Substitutions in a nanobody against a death-on-curing family toxin

The target was a type II toxin-antitoxin system death-on-curing family toxin from Thermoleophilia, or possibly one domain of it: MIPRWRPTVEDYLDLAAVVLDTEHGTLARLPRAALAESAVEAPFASFGGQEAYPDLVEQAAVLVEHLVQNHPLPDGNKRAGFLMAARFLEANGRPWGPQDVERDAGLIEELAAGRVSRAAVTAWITERSG

The starting nanobody, numbered sequentially along its chain, was: EVQLQASGGGLVQAGGSLRLSCAASGRLSSISRTAWFRQAPGKEREFVTAIFRNGRPWSYTDSVKGRFTISRDNAKNTVYLEMNSLKPEDTAVYYCATVEFYFDDSDNIRGYYYYWGQGTQVTVSS

The two are predicted to dock like this:
Amino acid sequence: MIPRWRPTVEDYLDLAAVVLDTEHGTLARLPRAALAESAVEAPFASFGGQEAYPDLVEQAAVLVEHLVQNHPLPDGNKRAGFLMAARFLEANGRPWGPQDVERDAGLIEELAAGRVSRAAVTAWITERSG
Amino acid sequence: EVQLQASGGGLVQAGGSLRLSCAASGRLSSISRTAWFRQAPGKEREFVTAIFRNGRPWSYTDSVKGRFTISRDNAKNTVYLEMNSLKPEDTAVYYCATVEFYFDDSDNIRGYYYYWGQGTQVTVSS
């Protein structure tokens, strides 16, 4: 079994730099850059050696939820958060498939507003990836 | 519609080198990325590495770090995988894939699609 790849804050800032058409270093110097580190680490939280979220899809749900809601970037948080979760899934062998644009747009908007459950995000990822 | 063609595979002895190419046709967004995957016989397909359209590499699987380098030539719309210090464990069919992500003006996702190329065989003999 291949070890689970985990994103770092540096991976996220590289992605965010692409999204915002700017440099990694510029984003790393922003005051809110620390919020990205917290969001990237959240899926891999553990207590006493036990992972809070052992399931890959749930980890992706936690990742996108925190990156979108913590608002670490001045702009593009929905876009960068989704892309980071998609990249995380891809690196662990679960690429995204074809999508229903209208349904997916609504879900990301509801996620950003804090109006969807973890279970709903997890179900969405399960249905859209693999 | 995006079409991908992977090429450059072959038979090489351990320690040798190969360069794979993934040529894309069709229109790609500025945030698209191209990834290499590989699949050994009887194994699941695994991620190798990816690169953004702007030329920024994104992650290498641990087993290839330091040995493989991804790059792209935007003028030719082609992504390359330079594979050095090849090992028998690198034997696999190598696939390239491009993912397209579409967002509206409010940063809501409008769609995403994976486009897969045909595989190219890499065989590393001991």

All structures and binding effects described here were computed rather than measured, and only experiments could confirm them.

1. Binder phenylalanine 103 to isoleucine altered a CDR3 residue that lay against the target's Arg79, Phe82 and Leu83. This variant was expected to bind less tightly than the starting design, which remained the running best. No reliable pose emerged. A smaller, branched side chain may have covered this helical surface less well than a flat ring.

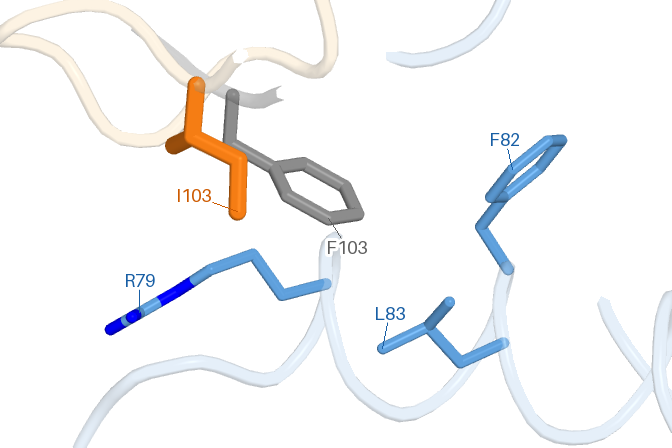
Binder phenylalanine 103 to isoleucine beside target Arg79, Phe82 and Leu83, with the old side chain gray, the new one orange and target residues blue. Here and below, any dashes link polar atoms that lie close in one sampled model; some don't hold up in repeat predictions, and the text doesn't count them.

2. Binder arginine 110 to asparagine changed a CDR3 residue that only grazed the target's Val101. In the model, the substitution appeared to impair binding, and it was dropped. The nanobody could not be placed with confidence, which so faint a contact did not explain.

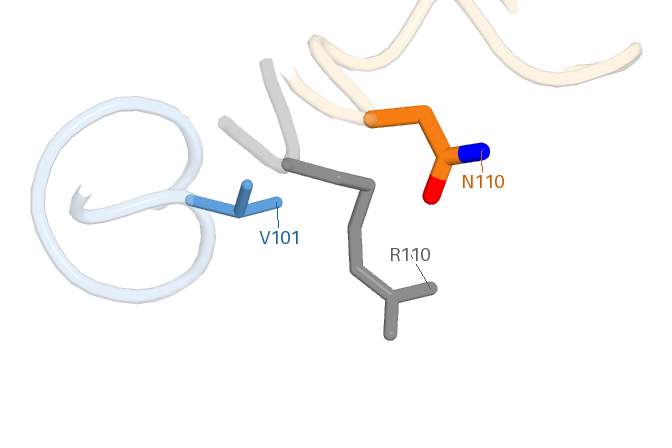
Binder arginine 110 to asparagine, near target Val101.

3. Binder arginine 110 to alanine trimmed the same side chain, at the fringe of target Val101, to a methyl group. By prediction, this probably left the binder holding the target less tightly, so Arg110 stayed. The pose was again uncertain. Since both polar and nonpolar replacements fell short, arginine's length or charge may have supported the loop indirectly.

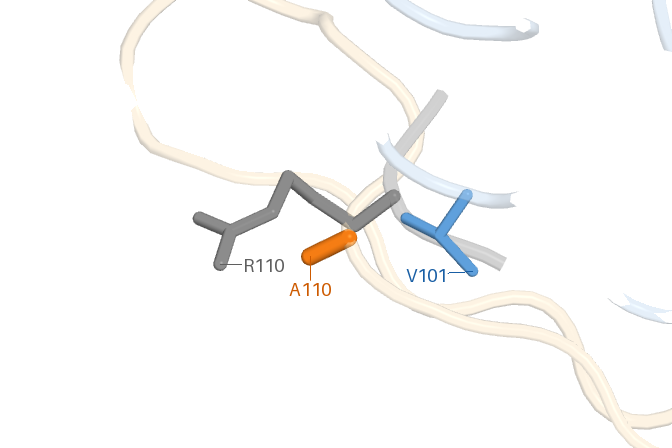
Binder arginine 110 to alanine, near target Val101.

4. Binder glycine 111 to arginine added a long side chain where CDR3 had just brushed target Val101. The variant was predicted to bind less readily and was set aside. It had no dependable pose. The loop may have needed glycine's small size or backbone freedom.

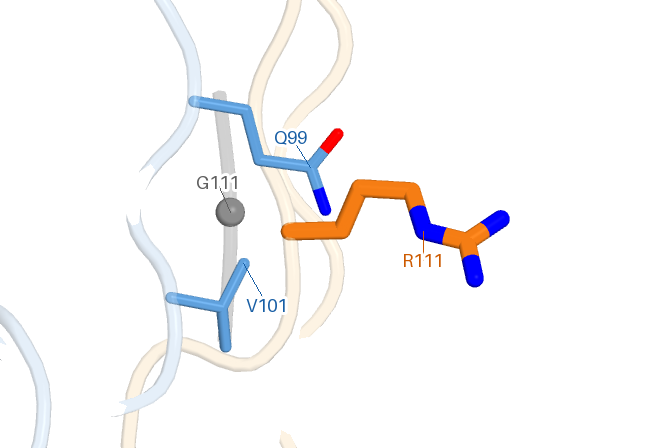
Binder glycine 111 to arginine, near target Gln99 and Val101.

5. Binder arginine 33 to tyrosine replaced a CDR1 residue that formed a salt bridge with target Glu90. The modeled grip on the target tightened, and this variant became the running best. Tyr33 hydrogen-bonded to Glu90 and rested against target Arg87. It plausibly kept a partner for the acid without bringing a positive charge near that arginine. Other contacts shifted too: binder Trp58 gained a hydrogen bond to the backbone of target Asp11, while binder Phe103 lost touch with target Phe82.

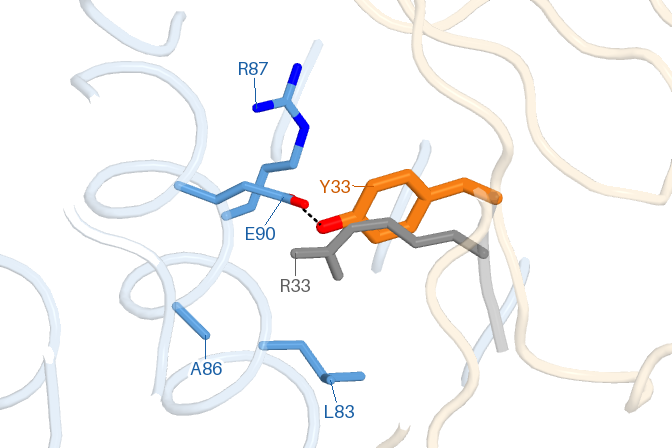
Binder arginine 33 to tyrosine, with target Leu83, Ala86, Arg87 and Glu90.

6. Binder tyrosine 102 to aspartate changed a CDR3 residue with no lasting target contact. According to the model, it likely had little effect on binding, and the running best stood. The aspartate found no partner on the target either, which may explain why such different chemistry was tolerated.

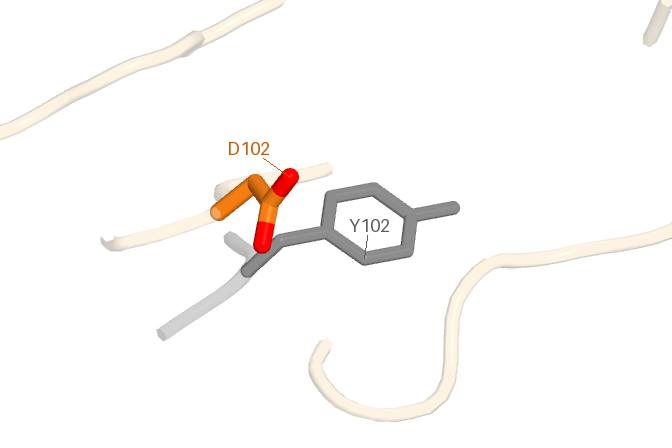
Binder tyrosine 102 to aspartate, with no target residue close enough to draw.

7. Binder aspartate 107 to tryptophan replaced a CDR3 acid that lay against target Lys78 and Arg79 and formed a salt bridge with the latter, though it also sat near target Asp75. The variant was expected to bind less tightly than the running best and was not kept. Tryptophan retained only packing against Arg79. Pairing with the basic patch apparently mattered more than relief from the nearby like charge.

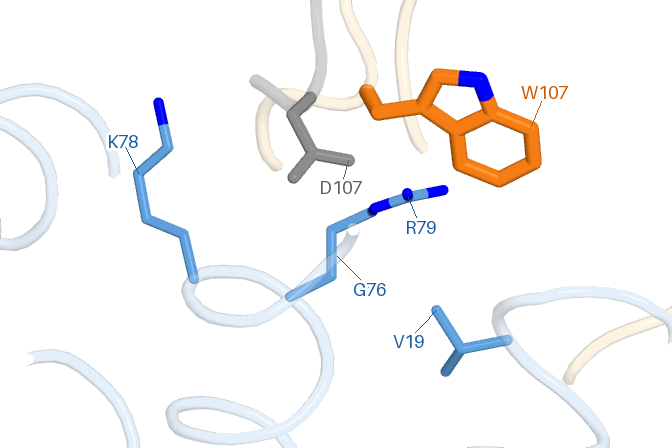
Binder aspartate 107 to tryptophan, with target Val19, Gly76, Lys78 and Arg79.

8. This variant combined three CDR3 substitutions: tyrosine 102 to aspartate, asparagine 108 to arginine and tyrosine 114 to phenylalanine. Binder Tyr102 had no steady contact, and Asn108 hardly reached target Ala105 and Glu109. Binder Tyr114 lay against target Glu90, Pro95 and Trp96, hydrogen-bonding to the Trp96 backbone. The modeled combination appeared to enhance binding, and all three entered the running best. Binder Arg108 formed salt bridges with target Glu102 and Glu109 and leaned on Ala105. Binder Phe114 still touched Glu90 and Trp96 but lost the hydrogen bond, and Asp102 remained without a partner. The new charge pairs offered a plausible explanation, but no single substitution could be credited.

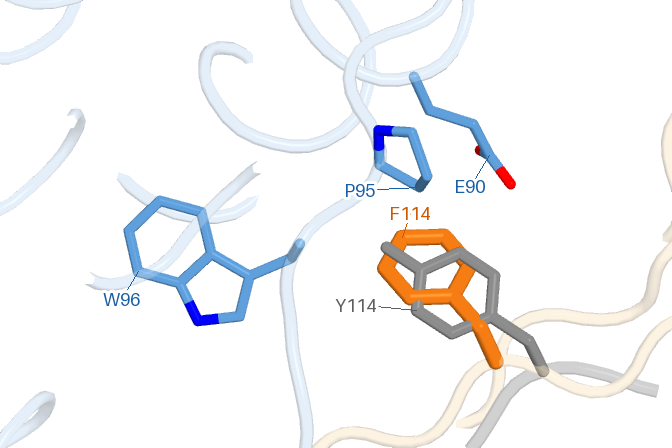
Binder tyrosine 114 to phenylalanine, with target Glu90, Pro95 and Trp96.

9. Binder serine 59 to arginine enlarged a CDR2 residue that hydrogen-bonded to target Trp5. The prediction was that this probably left the binder attached far less tightly, so Ser59 stayed. Yet the arginine packed against Trp5, hydrogen-bonded to the backbone of target Arg6 and formed a salt bridge with target Asp11. These contacts did not explain the drop, though extra bulk and positive charge near target Arg87 may have been costly.

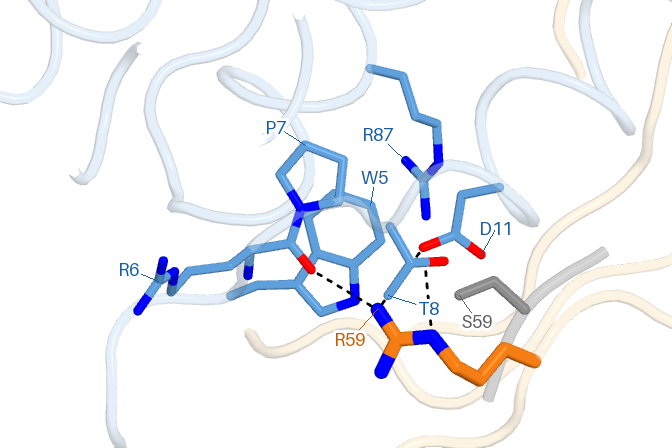
Binder serine 59 to arginine, with target Trp5, Arg6, Asp11 and Arg87.

10. Binder phenylalanine 114 to arginine replaced the ring resting on target Glu90 and Trp96. The binder was now predicted to bind more readily, making this the running best. Arg114 formed a salt bridge with Glu90, which had lacked one since position 33 became tyrosine. That pairing seemed to outweigh the lost ring packing and the loss of binder Trp58's contacts with target Asp11 and Leu15.

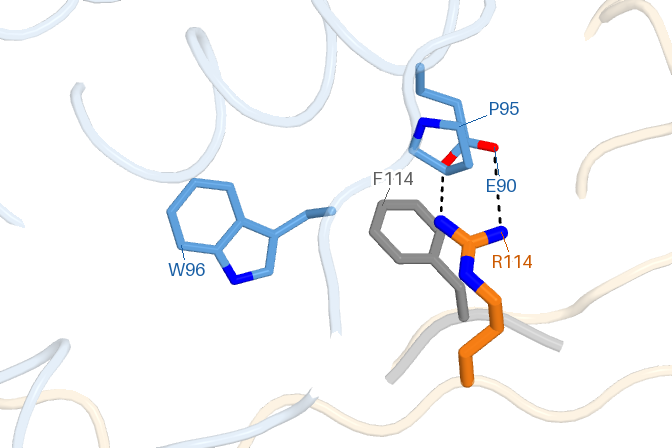
Binder phenylalanine 114 to arginine, with target Glu90, Pro95 and Trp96.

11. Binder proline 57 to aspartate altered a CDR2 residue that made no steady contact with the target. The computed grip loosened greatly, and the proline was retained. Aspartate made no steady contact either, but the hydrogen bond from binder Ser59 to target Trp5 disappeared. Proline's rigidity may have held the neighboring contact residues in position.

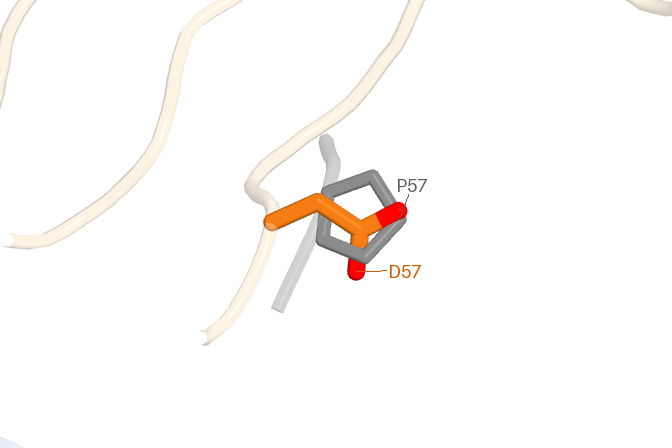
Binder proline 57 to aspartate, with no target residue close enough to draw.

12. Binder valine 99 to lysine changed a CDR3 residue in only marginal contact with target Glu90. From what the model said, it likely diminished binding severely, and it was discarded. No trustworthy pose was found. Despite the nearby acid, a long, charged side chain may not have fitted at the base of the loop.

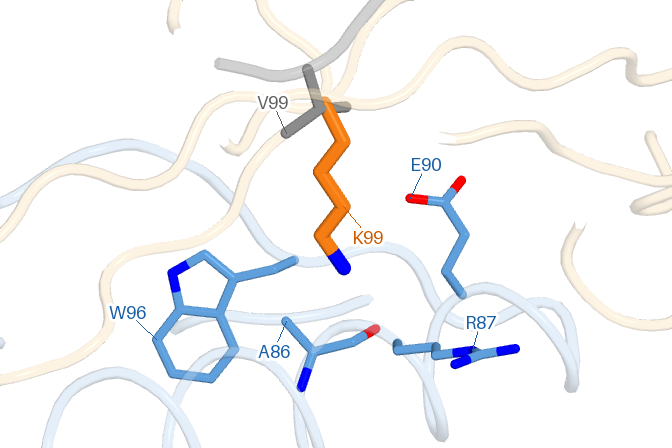
Binder valine 99 to lysine, laid onto the earlier design's pose, with target Ala86, Arg87, Glu90 and Trp96.

13. Binder phenylalanine 101 to tyrosine added a hydroxyl to a CDR3 ring seated on target Phe82 and Leu83. This variant was expected to bind less tightly than the running best, so Phe101 stayed. The tyrosine touched the same two residues without gaining a hydrogen bond. An unpaired polar group may have been unfavorable on this hydrophobic patch.

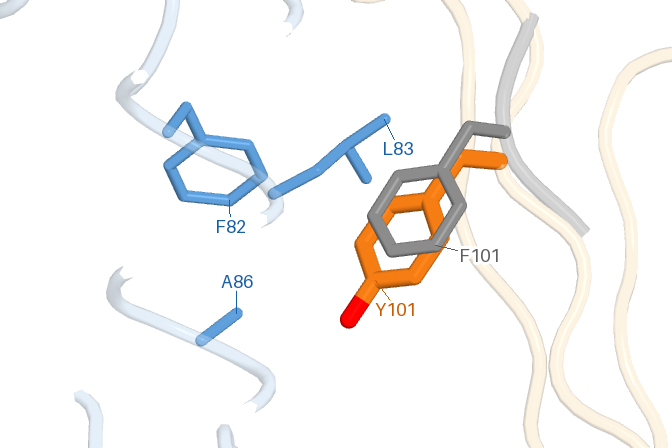
Binder phenylalanine 101 to tyrosine, with target Phe82, Leu83 and Ala86.

14. Binder arginine 56 to lysine exchanged the CDR2 residue that packed against target Asp14 and formed a salt bridge with it. As modeled, the exchange appeared to impair binding, and it was not carried forward. Lysine preserved both interactions, so the local contacts did not account for the result. Binder Ser59 did lose its hydrogen bond to target Trp5, suggesting a small shift in the loop.

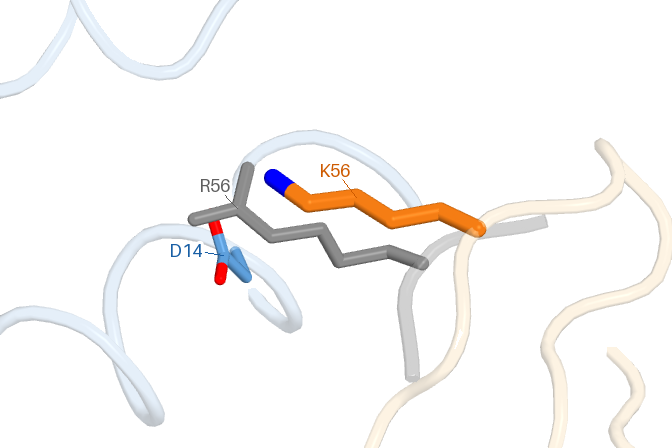
Binder arginine 56 to lysine, beside target Asp14.

15. Three binder substitutions came together: tyrosine 33 to histidine, aspartate 107 to leucine and isoleucine 109 to alanine. Tyr33 had hydrogen-bonded to target Glu90, and Ile109 had rested on target Phe82 and Ala105. Asp107 had lain against target Gly76, hydrogen-bonded to the backbone of target Lys78 and Arg79, and formed a salt bridge with Arg79. By prediction, the trio probably left binding far weaker, and none was kept. The pose was unreliable. Disturbing three anchors at once may have been too much, but their separate costs were unknown.

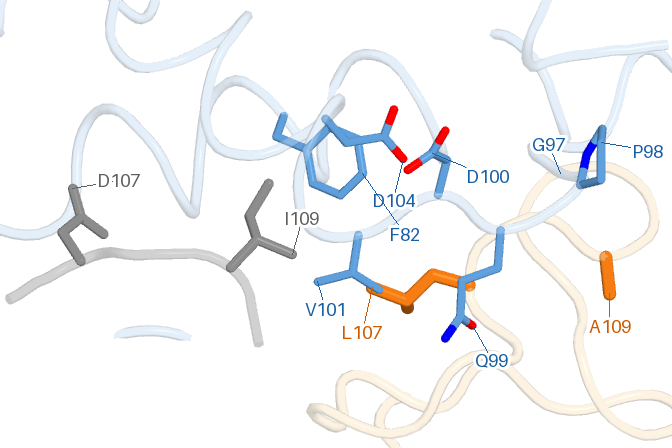
Binder aspartate 107 to leucine and isoleucine 109 to alanine, laid onto the earlier design's pose, with target Phe82, Val101 and Asp104.

16. Another variant joined phenylalanine 103 to tyrosine, aspartate 107 to tyrosine and tyrosine 112 to tryptophan in CDR3. Binder Phe103 had touched target Arg79 and Leu83, and Asp107 had held target Gly76, Lys78 and Arg79. Binder Tyr112 had packed against target Trp96 and hydrogen-bonded to its backbone. The variant was predicted to bind far less readily, leaving the running best unchanged. It could not be positioned with confidence. Three larger side chains and the loss of the acid may all have contributed.

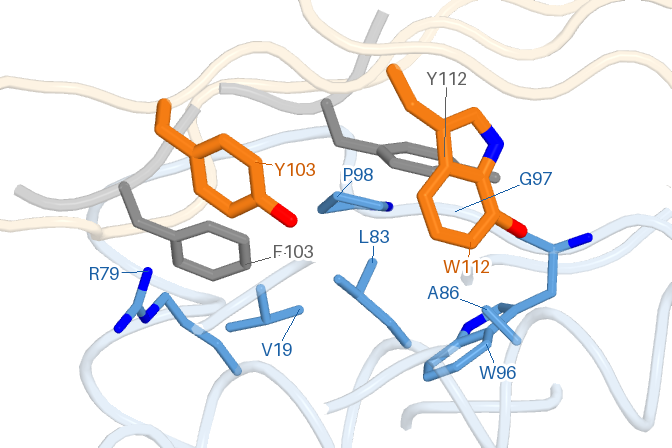
Binder tyrosine 112 to tryptophan and phenylalanine 103 to tyrosine, with target Arg79, Leu83, Ala86 and Trp96.

17. Binder arginine 114 to tyrosine restored the starting residue in place of the one paired with target Glu90. The predicted grip loosened, and Arg114 stayed. The tyrosine packed against Glu90 and target Trp96, and binder Trp58 regained its contacts with target Asp11 and Leu15. Arginine had now outperformed both aromatic residues, supporting the inference that charge pairing was worth more here than ring packing.

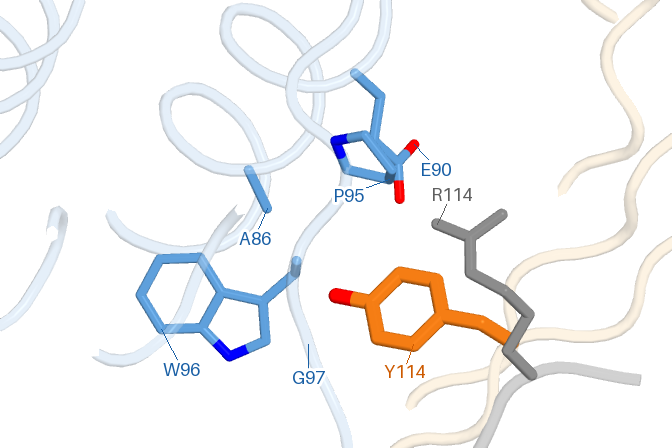
Binder arginine 114 to tyrosine, with target Glu90, Pro95 and Trp96.

18. Binder arginine 56 to glycine removed the side chain that lay against target Asp14 in a salt bridge. The model indicated that this likely enhanced binding, and the variant became the running best. Gly56 made no steady target contact, while binder Tyr112 gained a hydrogen bond to target Trp96. Since lysine had kept the salt bridge and fared worse, that bridge was apparently dispensable. Glycine may have let CDR2 settle more comfortably, though the contacts did not establish this.

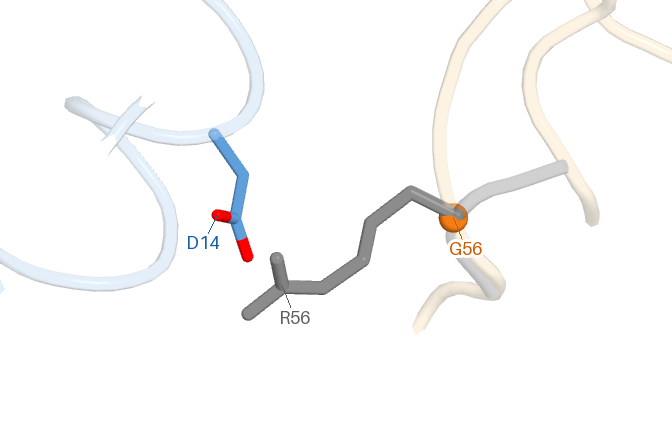
Binder arginine 56 to glycine, beside target Asp14.

That variant was the best overall, with a confidently modeled interface and far better predicted binding than the starting design. It differed from the start by arginine 33 to tyrosine, arginine 56 to glycine, tyrosine 102 to aspartate, asparagine 108 to arginine and tyrosine 114 to arginine.

Its sequence was: EVQLQASGGGLVQAGGSLRLSCAASGRLSSISYTAWFRQAPGKEREFVTAIFRNGGPWSYTDSVKGRFTISRDNAKNTVYLEMNSLKPEDTAVYYCATVEFDFDDSDRIRGYYRYWGQGTQVTVSS

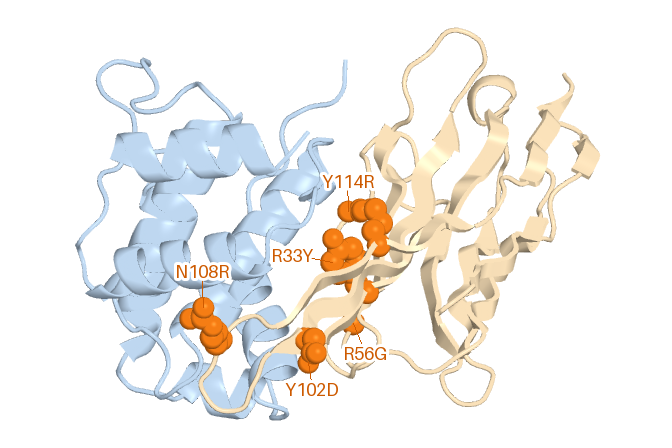
The final complex, with the target pale blue, the binder pale orange and the side chains that differ from the start shown as orange spheres.

The predictions favored a binder that covered the target's helical Phe82 and Leu83 with nonpolar side chains and matched the surrounding charges. Binder Phe101, Phe103 and Ile109 supplied the cover, and the two phenylalanines did better than tyrosine at 101 or isoleucine at 103. Target Glu90 was best served by a hydrogen-bonding tyrosine at binder position 33 and an arginine at 114. Target Arg79 favored an acid at binder position 107. Binder Arg108 paired with target Glu102 and Glu109, though it was never tested alone.

Around this core, binder Tyr112 hydrogen-bonded to target Trp96, Asp104 and Arg128, and binder Phe47, Phe52 and Trp58 laid their rings against target Leu15, Val18, Arg87, Glu90 and Ala91. The predictions also favored a small serine at binder position 59 beside target Trp5 and a glycine at 56, while position 102 tolerated either tyrosine or aspartate. They argued against long basic side chains at binder positions 59, 99 and 111, and against replacing binder Pro57 or Arg110, which seemed to matter despite scarcely meeting the target.